The target was a FlgO domain-containing protein from a Pseudomonadota bacterium, with the sequence: MKMAPLPDDGLICRVAVLPFANEASYSQADNIFGRVFVSELINTGFLLSQEGDVRKILKQMMVIPGLMPSVEQLRAIADRLGVQVIVIGSVVEMRDKDRYGQKLDPSAAVILRIIEADSGRTLWTTYARREGKEYRKVMHFGLINSVTALSEKMAAEIIETWFEGGVKKCAE

The starting design was a 74-residue minibinder, with the sequence: MRREFERIREILRDIFFRIMKALFKILRKMPDKGGSEEEVFRVVRIIDIVQEEFNRIMRDMEERVRRRFERREQ

Predicted complex (target, then binder):
């Protein structure tokens, strides 16, 4: 997992997570990873904008799916939602079968970006690729054999890495 | 009066979209082709740079168009 360094204080309070782009061949990859990731962020205590509010604003602004919004669009989104940062994600790979339909150990890869709302600058880029077998430990009794279970493990690991990288939550 | 700039803008967006799709396709296939972690991260960084440069270029063009048409209308 690779990340660029955070600027200055690393304090992140209010966050909007945009719907993920699906760059994988798995038709529900964006929905699977995106919903799992948002759930994990909520569990860690970030103040997130409501998904419906985010989607409504993106529709009103005619943001093109799969493309990063312009700096002007990002500022407008942040102003309307009252957030400091915007998280943009792309699912690059999600696979549990080979080209012949035979079941494989699941694999997934994502890119996640934390964008400073005022500047439109990417503060942090995270790339993660994992296979289910990479989470098998001596102490694990069950196999990670689904893309959903894999996504859950990846999301938790990514968010932990953000805190290790200096991301701090605001006090409520 | 703004038709030529709007056509140029749409052409640039299409080129950018095609470049980004090619980069994501490369990135997706690199693990199967034995790409190293370092090579994969370089492609990820290129994607970031291309996105940032495209956004900057589009913003600069919109500013120039706005100024040009504001002066003509005055």
């Amino acid at each position: 997992m690779k990340m660029a360094p955070l600027p200055d204080d690393g304090l992140i309070c209010r966050v909007a997570v945009l719907p993920f782009a699906n760059e994988a061949s798995y038709s529900q990859a964006d929905n699977i990873f995106g919903r799992v990731f948002v759930s994990e962020l909520i569990n860690t205590g970030f103040l997130l904008s409501q998904e419906g509010d985010v989607r409504k604003i993106l529709k009103q602004m005619m943001v093109i799916p799969g493309l990063m919004p312009s700096v002007e669009q990002l500022r407008a989104i942040a102003d309307r939602l009252g957030v400091q940062v915007i998280v943009i994600g792309s699912v690059v790979e999600m696979r549990d079968k080979d080209r012949y339909g035979q079941k494989l150990d699941p694999s997934a890869a994502v890119i996640l970006r934390i964008i400073e709302a005022d500047s439109g600058r990417t503060l942090w880029t995270t790339y993660a690729r994992r296979e289910g077998k990479e989470y098998r430990k001596v102490m694990h009794f069950g196999l990670i054999n689904s893309v959903t279970a894999l996504s859950e493990k990846m999301a938790a690991e990514i968010i932990e890495t953000w805190f290790e990288g200096g991301v701090k939550k605001c006090a409520e | 009066m703004r038709r030529e700039f709007e056509r140029i803008r749409e052409i640039l967006r299409d080129i950018f979209f095609r470049i980004m799709k090619a980069l994501f396709k490369i990135l997706r296939k690199m693990p199967d082709k034995g790409g190293s972690e370092e090579e994969v991260f370089r492609v990820v960084r290129i994607i970031d740079i291309v996105q940032e440069e495209f956004n900057r270029i589009m913003r600069d063009m919109e500013e120039r168009v706005r100024r040009r048409f504001e002066r003509r209308e005055q």

The site comprised a face of the target's β-strands and the adjoining loops. Target V92, I111 and Y127 formed a largely hydrophobic patch, covered by F24 and L27 from binder helix 1 and by V40 and V44 from helix 2. Around it, binder K21, D32 and D48 formed salt bridges with target E23, R95 and R113, respectively, while binder F16 and Q51 met a target loop at L67 and M68. All structures and binding effects described here were computed, and none was measured experimentally.

The variant F24W+I47E was a far poorer predicted binder than the starting design. Binder F24 had rested against target E23, S90 and V92, while I47 had grazed target R113. The variant could not be placed reliably, so its contacts were unknown. The larger indole may have crowded the site, or the new carboxylate may have been costly to bury.

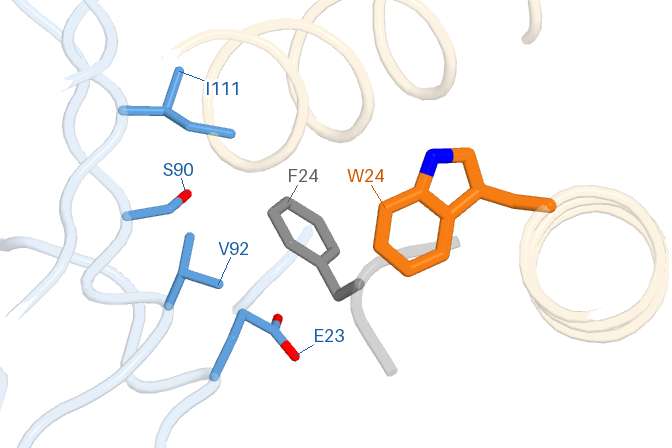
F24W is overlaid on the earlier pose near target E23, S90, V92 and I111, with the old side chain gray, the new one orange and target residues blue. These views use one predicted model apiece and draw its polar contacts as dashes; the text counts only contacts that most of the models share.

P31A+V40G was predicted to bind more tightly and became the working design. In helix 1, P31 had leaned on target R129, whereas A31 hydrogen-bonded to it through the backbone and touched target E93. In helix 2, G40 kept little of the valine's contact with target Y127, but nearby E37 gained a hydrogen bond to the backbone of target R129 and a salt bridge with R130. The smaller residues may have let this end of the binder settle closer, although their contributions were not separated.

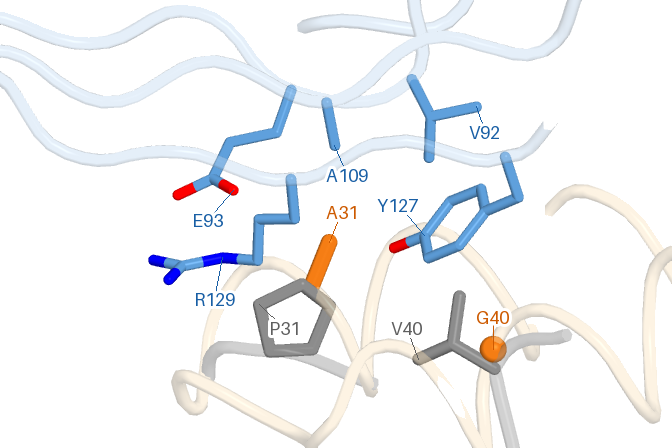
P31A+V40G is shown near target E93, Y127 and R129, with the earlier binder overlaid on the variant's pose.

With L27N+D48E, the binder was much less likely to bind, by the model. L27 had covered target V92, I111 and Y127, and D48 had bonded to target R113 and T125. No dependable complex emerged. A polar amide probably suited the hydrophobic patch poorly, though the longer acid at position 48 could also have contributed.

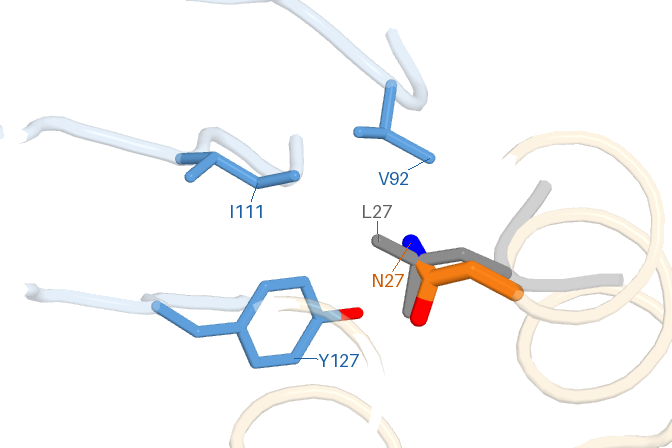
L27N is overlaid on the earlier pose beside target V92, I111 and Y127.

F24M+S36P+I47M was predicted to destabilize the complex severely. In the working design, F24 lay against target E23 and I111, I47 skimmed target I111 and R113, and S36, in the loop between the helices, had no lasting target contact. The variant's placement was uncertain. Loss of the rigid aromatic ring and restriction of the loop by proline were both plausible causes.

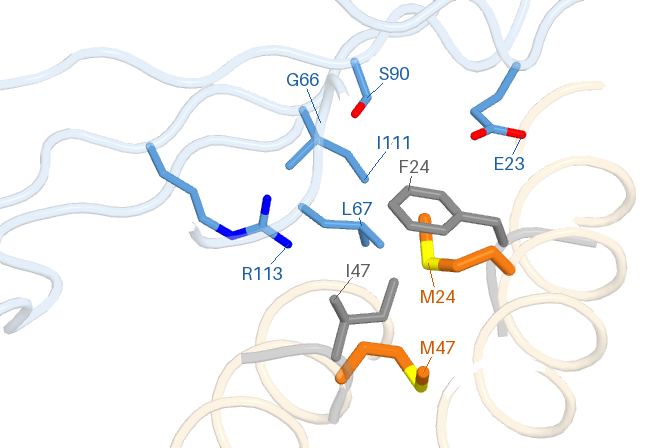
F24M and I47M are superimposed on the earlier pose near target E23, L67, I111 and R113.

R28K+E73R left predicted binding essentially unchanged and was not retained. R28 in helix 1 had loosely touched target E23, A24, S25 and V92, whereas K28 sat against target A24 and hydrogen-bonded to S25. Elsewhere, binder F41 lost its contact with target T125, possibly offsetting that bond. Binder position 73 did not engage the target with either side chain.

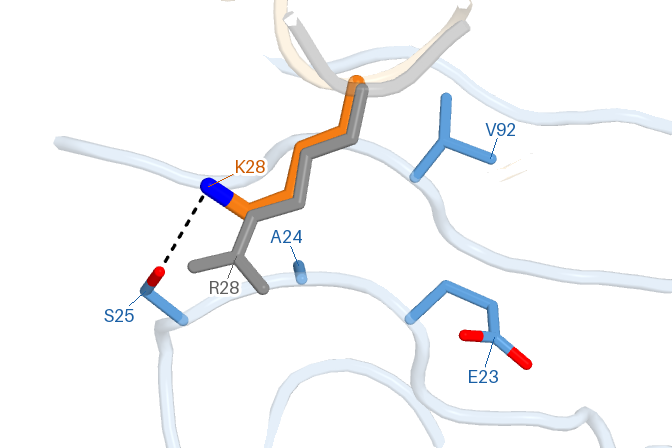
R28K is shown with target E23, A24, S25 and V92.

Weaker binding was predicted for E37D+I47M. The shorter D37 kept the bonds to target R129 and R130 but exchanged contact with target Y127 for contact with M1, while binder M47 made no persistent contact. The binder shifted, bringing R28 to target E93 and Y127 and near the like charge of R129. Binder L27 lost target V92 and I111, and F24 lost target E23, suggesting that new polar contacts did not compensate for poorer coverage of the central patch.

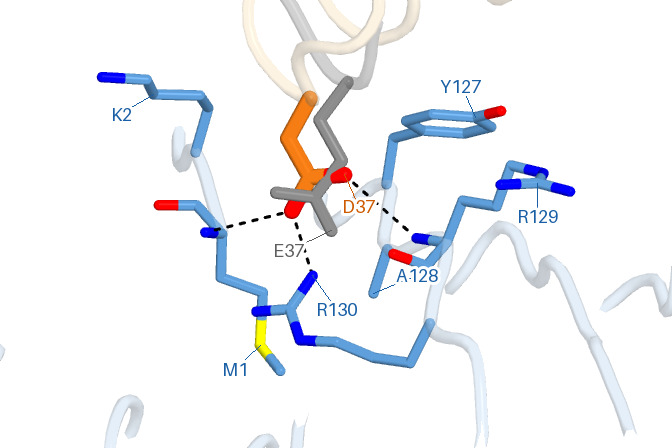
E37D is shown among target M1, Y127, R129 and R130.

R13K+D32P+E62D gave a poorer predicted binder. D32, at the end of helix 1, had paired with target R95 while lying near the like-charged E93. Binder R13 had brushed target I64, and E62 had sat near target E72. The new contacts could not be established, but proline removed the charge needed for the salt bridge and may have distorted the helix end.

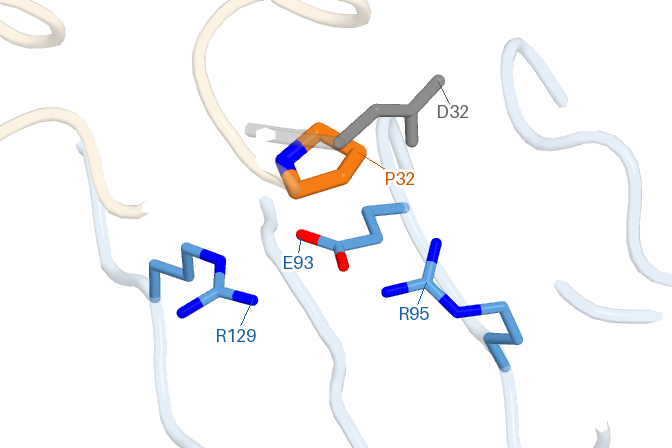
D32P is shown beside target E93, R95 and R129.

By the model, R28K+F41R+I47F was less likely to bind. F41 in helix 2 had rested on target T125, whereas R28 and I47 had made only light contacts. No trustworthy arrangement was obtained. Because R28K had been tolerated earlier, the charge at position 41 or the added bulk at position 47 was the likelier cause.

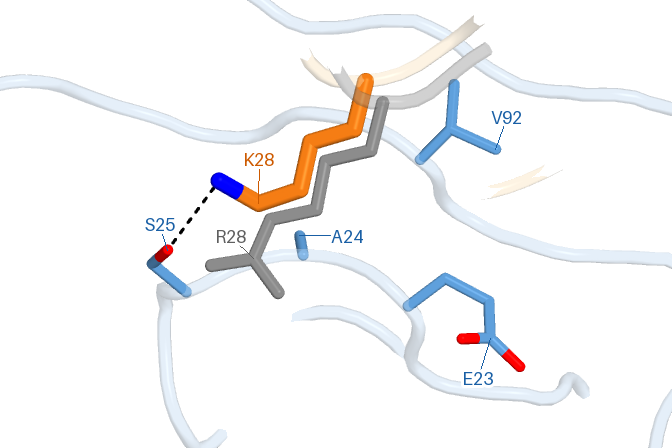
R28K is drawn alongside target E23, A24, S25 and V92.

R28Y+A31K+E52N was predicted to bind much more weakly. A31 had fitted closely against target E93 and R129, while R28 lightly touched target E23 to S25 and V92, and E52 just reached target T122. The binding geometry was unresolved. A long lysine could have been crowded or repelled near target R129, and tyrosine added a bulky ring one helical turn away.

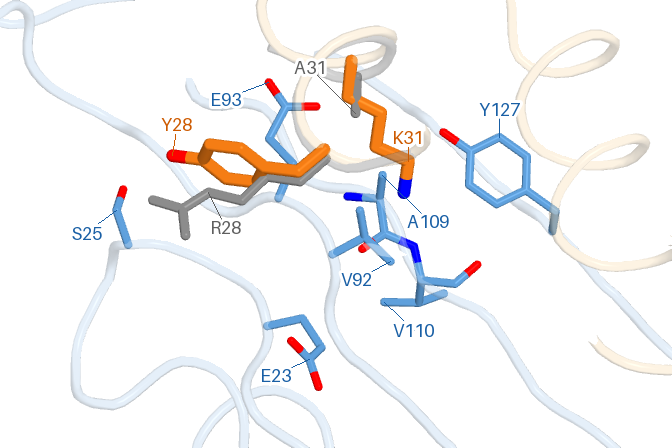
A31K and R28Y are overlaid on the earlier pose near target E23, V92, E93 and Y127.

A large predicted destabilization followed R45L+E62K. Binder R45 had no persistent target partner, and E62 had been close to target E72, where a lysine would ordinarily relieve repulsion. The variant had no reliable placement, and the earlier contacts did not explain the result.

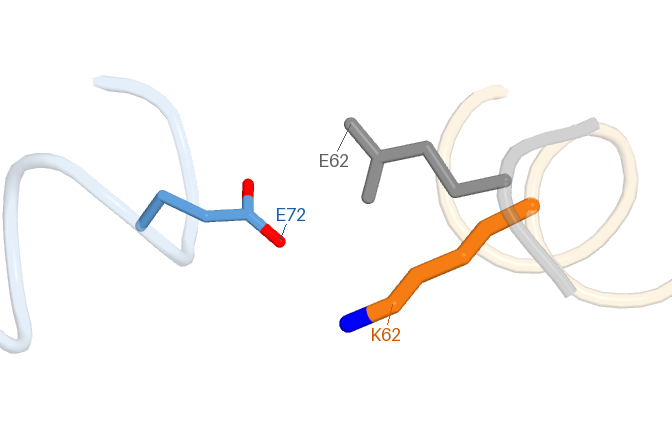
E62K is superimposed on the earlier pose next to target E72.

F24N+G40M+I47V was far less likely to bind, by the model. F24 had covered target E23 and I111, G40 had lain just within reach of target Y127, and I47 had skirted target I111 and R113. The new interface was uncertain. Asparagine presumably gave up hydrophobic coverage, while methionine may not have fitted the space available at position 40.

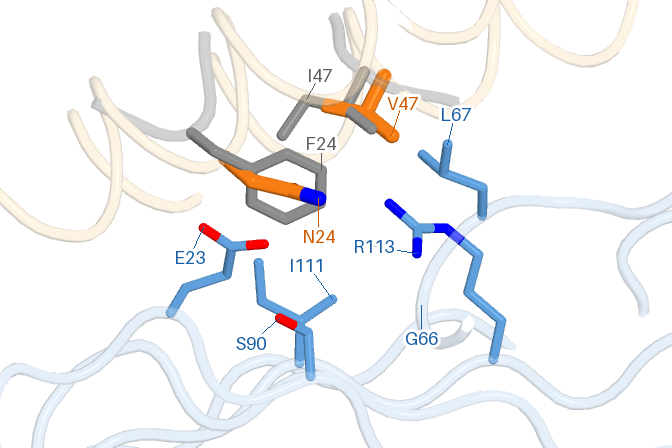
F24N and I47V are shown with target E23, L67, I111 and R113.

D48I+R59I+E62A was predicted to bind about as tightly as the working design, which was kept. I48 replaced the aspartate's salt bridge to target R113 and hydrogen bond to T125 with packing against the same residues. Binder I59 settled on target V71, A62 removed a negative charge near target E72, and E52 gained a hydrogen bond to target T122. The salt bridge thus appeared replaceable, at least alongside these other changes.

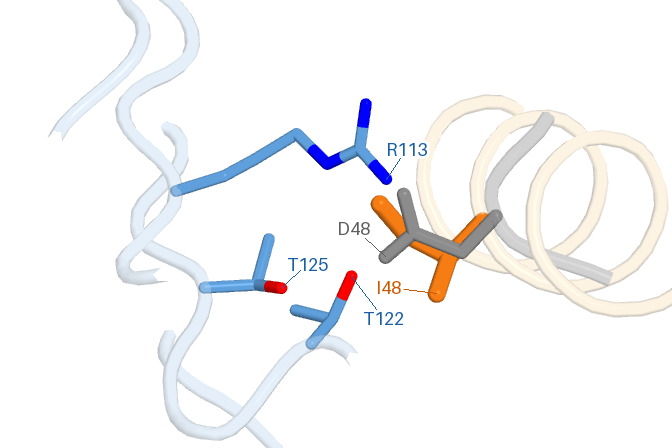
D48I is shown beside target R113, T122 and T125.

The variant D32Q+I47W+E62K was predicted to bind more weakly. Neutral glutamine removed both the repulsion between D32 and target E93 and the salt bridge with target R95. Tryptophan introduced a large ring where I47 had only skimmed target I111 and R113. Lost charge pairing or crowding could have been responsible, but the complex was too uncertain to distinguish them.

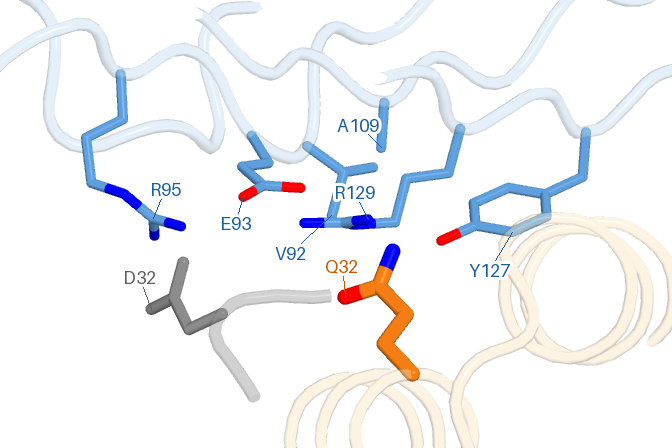
D32Q is overlaid on the earlier pose near target E93, R95 and R129.

F24Y+L27N+E37Q produced a much poorer predicted binder. The substitutions added polarity where F24 and L27 had covered target I111 and its neighbors, and neutralized the acid paired with target R130. No reliable geometry was found. This second large loss involving L27N was consistent with a need for a hydrophobic residue there, although the substitution was not tested alone.

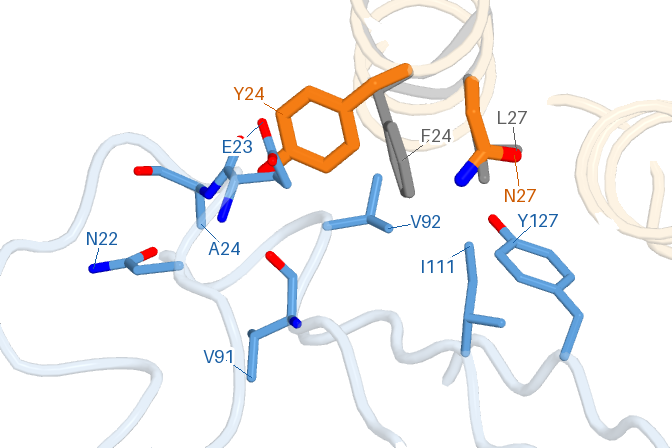
F24Y and L27N are superimposed on the earlier pose near target E23, V92, I111 and Y127.

I15A+D32R+E62K was predicted to stabilize the complex and became the working design. R32 formed a salt bridge with target E93, whose charge the aspartate had shared, and hydrogen-bonded to target S25. It also lay against target R95 despite their like charges. Binder K62 only grazed target E72, position 15 remained off the interface, and D48 lost its hydrogen bond to target T125. The reach and charge of arginine offered the likeliest explanation, particularly as E62K had appeared in poorer variants, but its effect was not isolated.

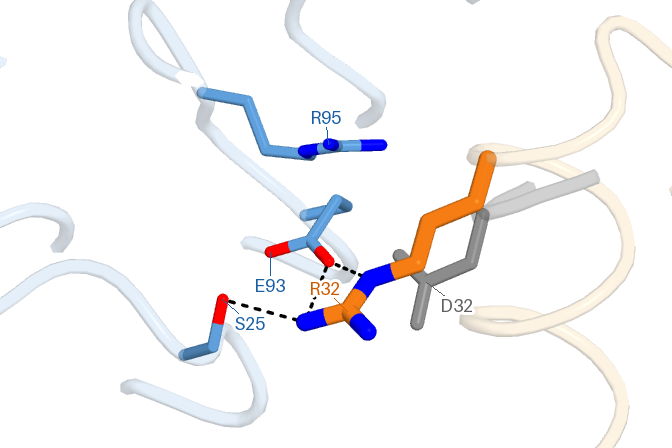
D32R is shown with target S25, E93 and R95.

Tighter binding was predicted for F16M+N55Y, which was carried forward. N55 in helix 2 had made only glancing contact with target M68, P69 and S70. Y55 lay against target L67, P69 and S70 and hydrogen-bonded to the M68 backbone, while M16 in helix 1 met target L67 more fully than phenylalanine had. Binder R13 and F54 gained contact with target I64, and M20 with target L67, whereas F17 lost both partners and F24 lost target S90. Together, a broad ring and a flexible nonpolar chain probably fitted this target loop better.

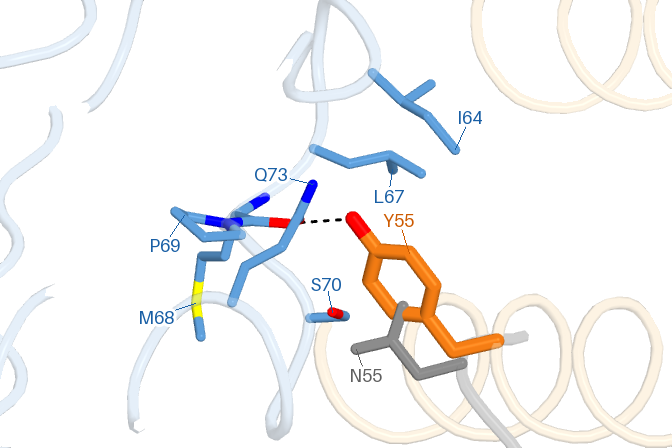
N55Y is shown against target L67, M68, P69 and S70.

The best design overall carried I15A+F16M+P31A+D32R+V40G+N55Y+E62K. It was a far better predicted binder than the start, and its interface was modelled with confidence. Its sequence was: MRREFERIREILRDAMFRIMKALFKILRKMARKGGSEEEGFRVVRIIDIVQEEFYRIMRDMKERVRRRFERREQ

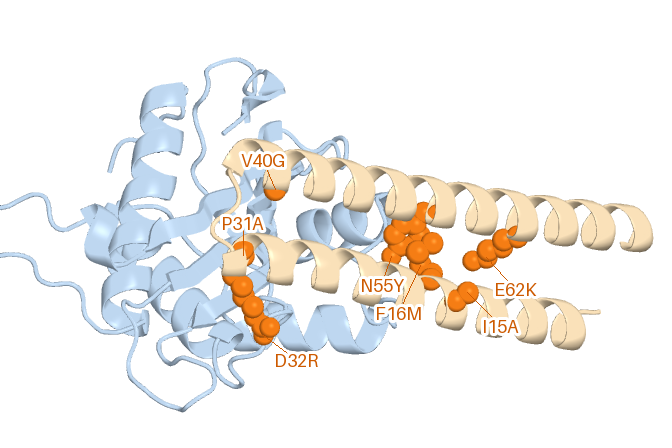
The whole final complex is shown with the target pale blue, the binder pale orange and the side chains that differ from the start as orange spheres.

Overall, the predictions favored a hydrophobic center, with binder F24, L27 and V44 covering target V92, I111 and Y127, and F41 alongside on T125 and Y127. Beside it, they favored small residues at binder positions 31 and 40, glutamate at 37 to engage target R129 and R130, and arginine at 32 to reach target E93 and S25. The target loop from I64 to S70 was best matched by nonpolar and aromatic side chains, including binder M16, M20, F54 and Y55, with Q51 and Y55 hydrogen-bonding to its backbone. Binder position 48 accepted either aspartate or, with accompanying substitutions, isoleucine.

The predictions disfavored variants that replaced binder F24, made position 27 polar, put long side chains at 31 or 40, or introduced proline at 32 or 36. Every variant that altered I47 was also a poorer predicted binder, despite that residue's slight contact with the target. Because all substitutions were made in combination, these preferences for individual positions remained inferences.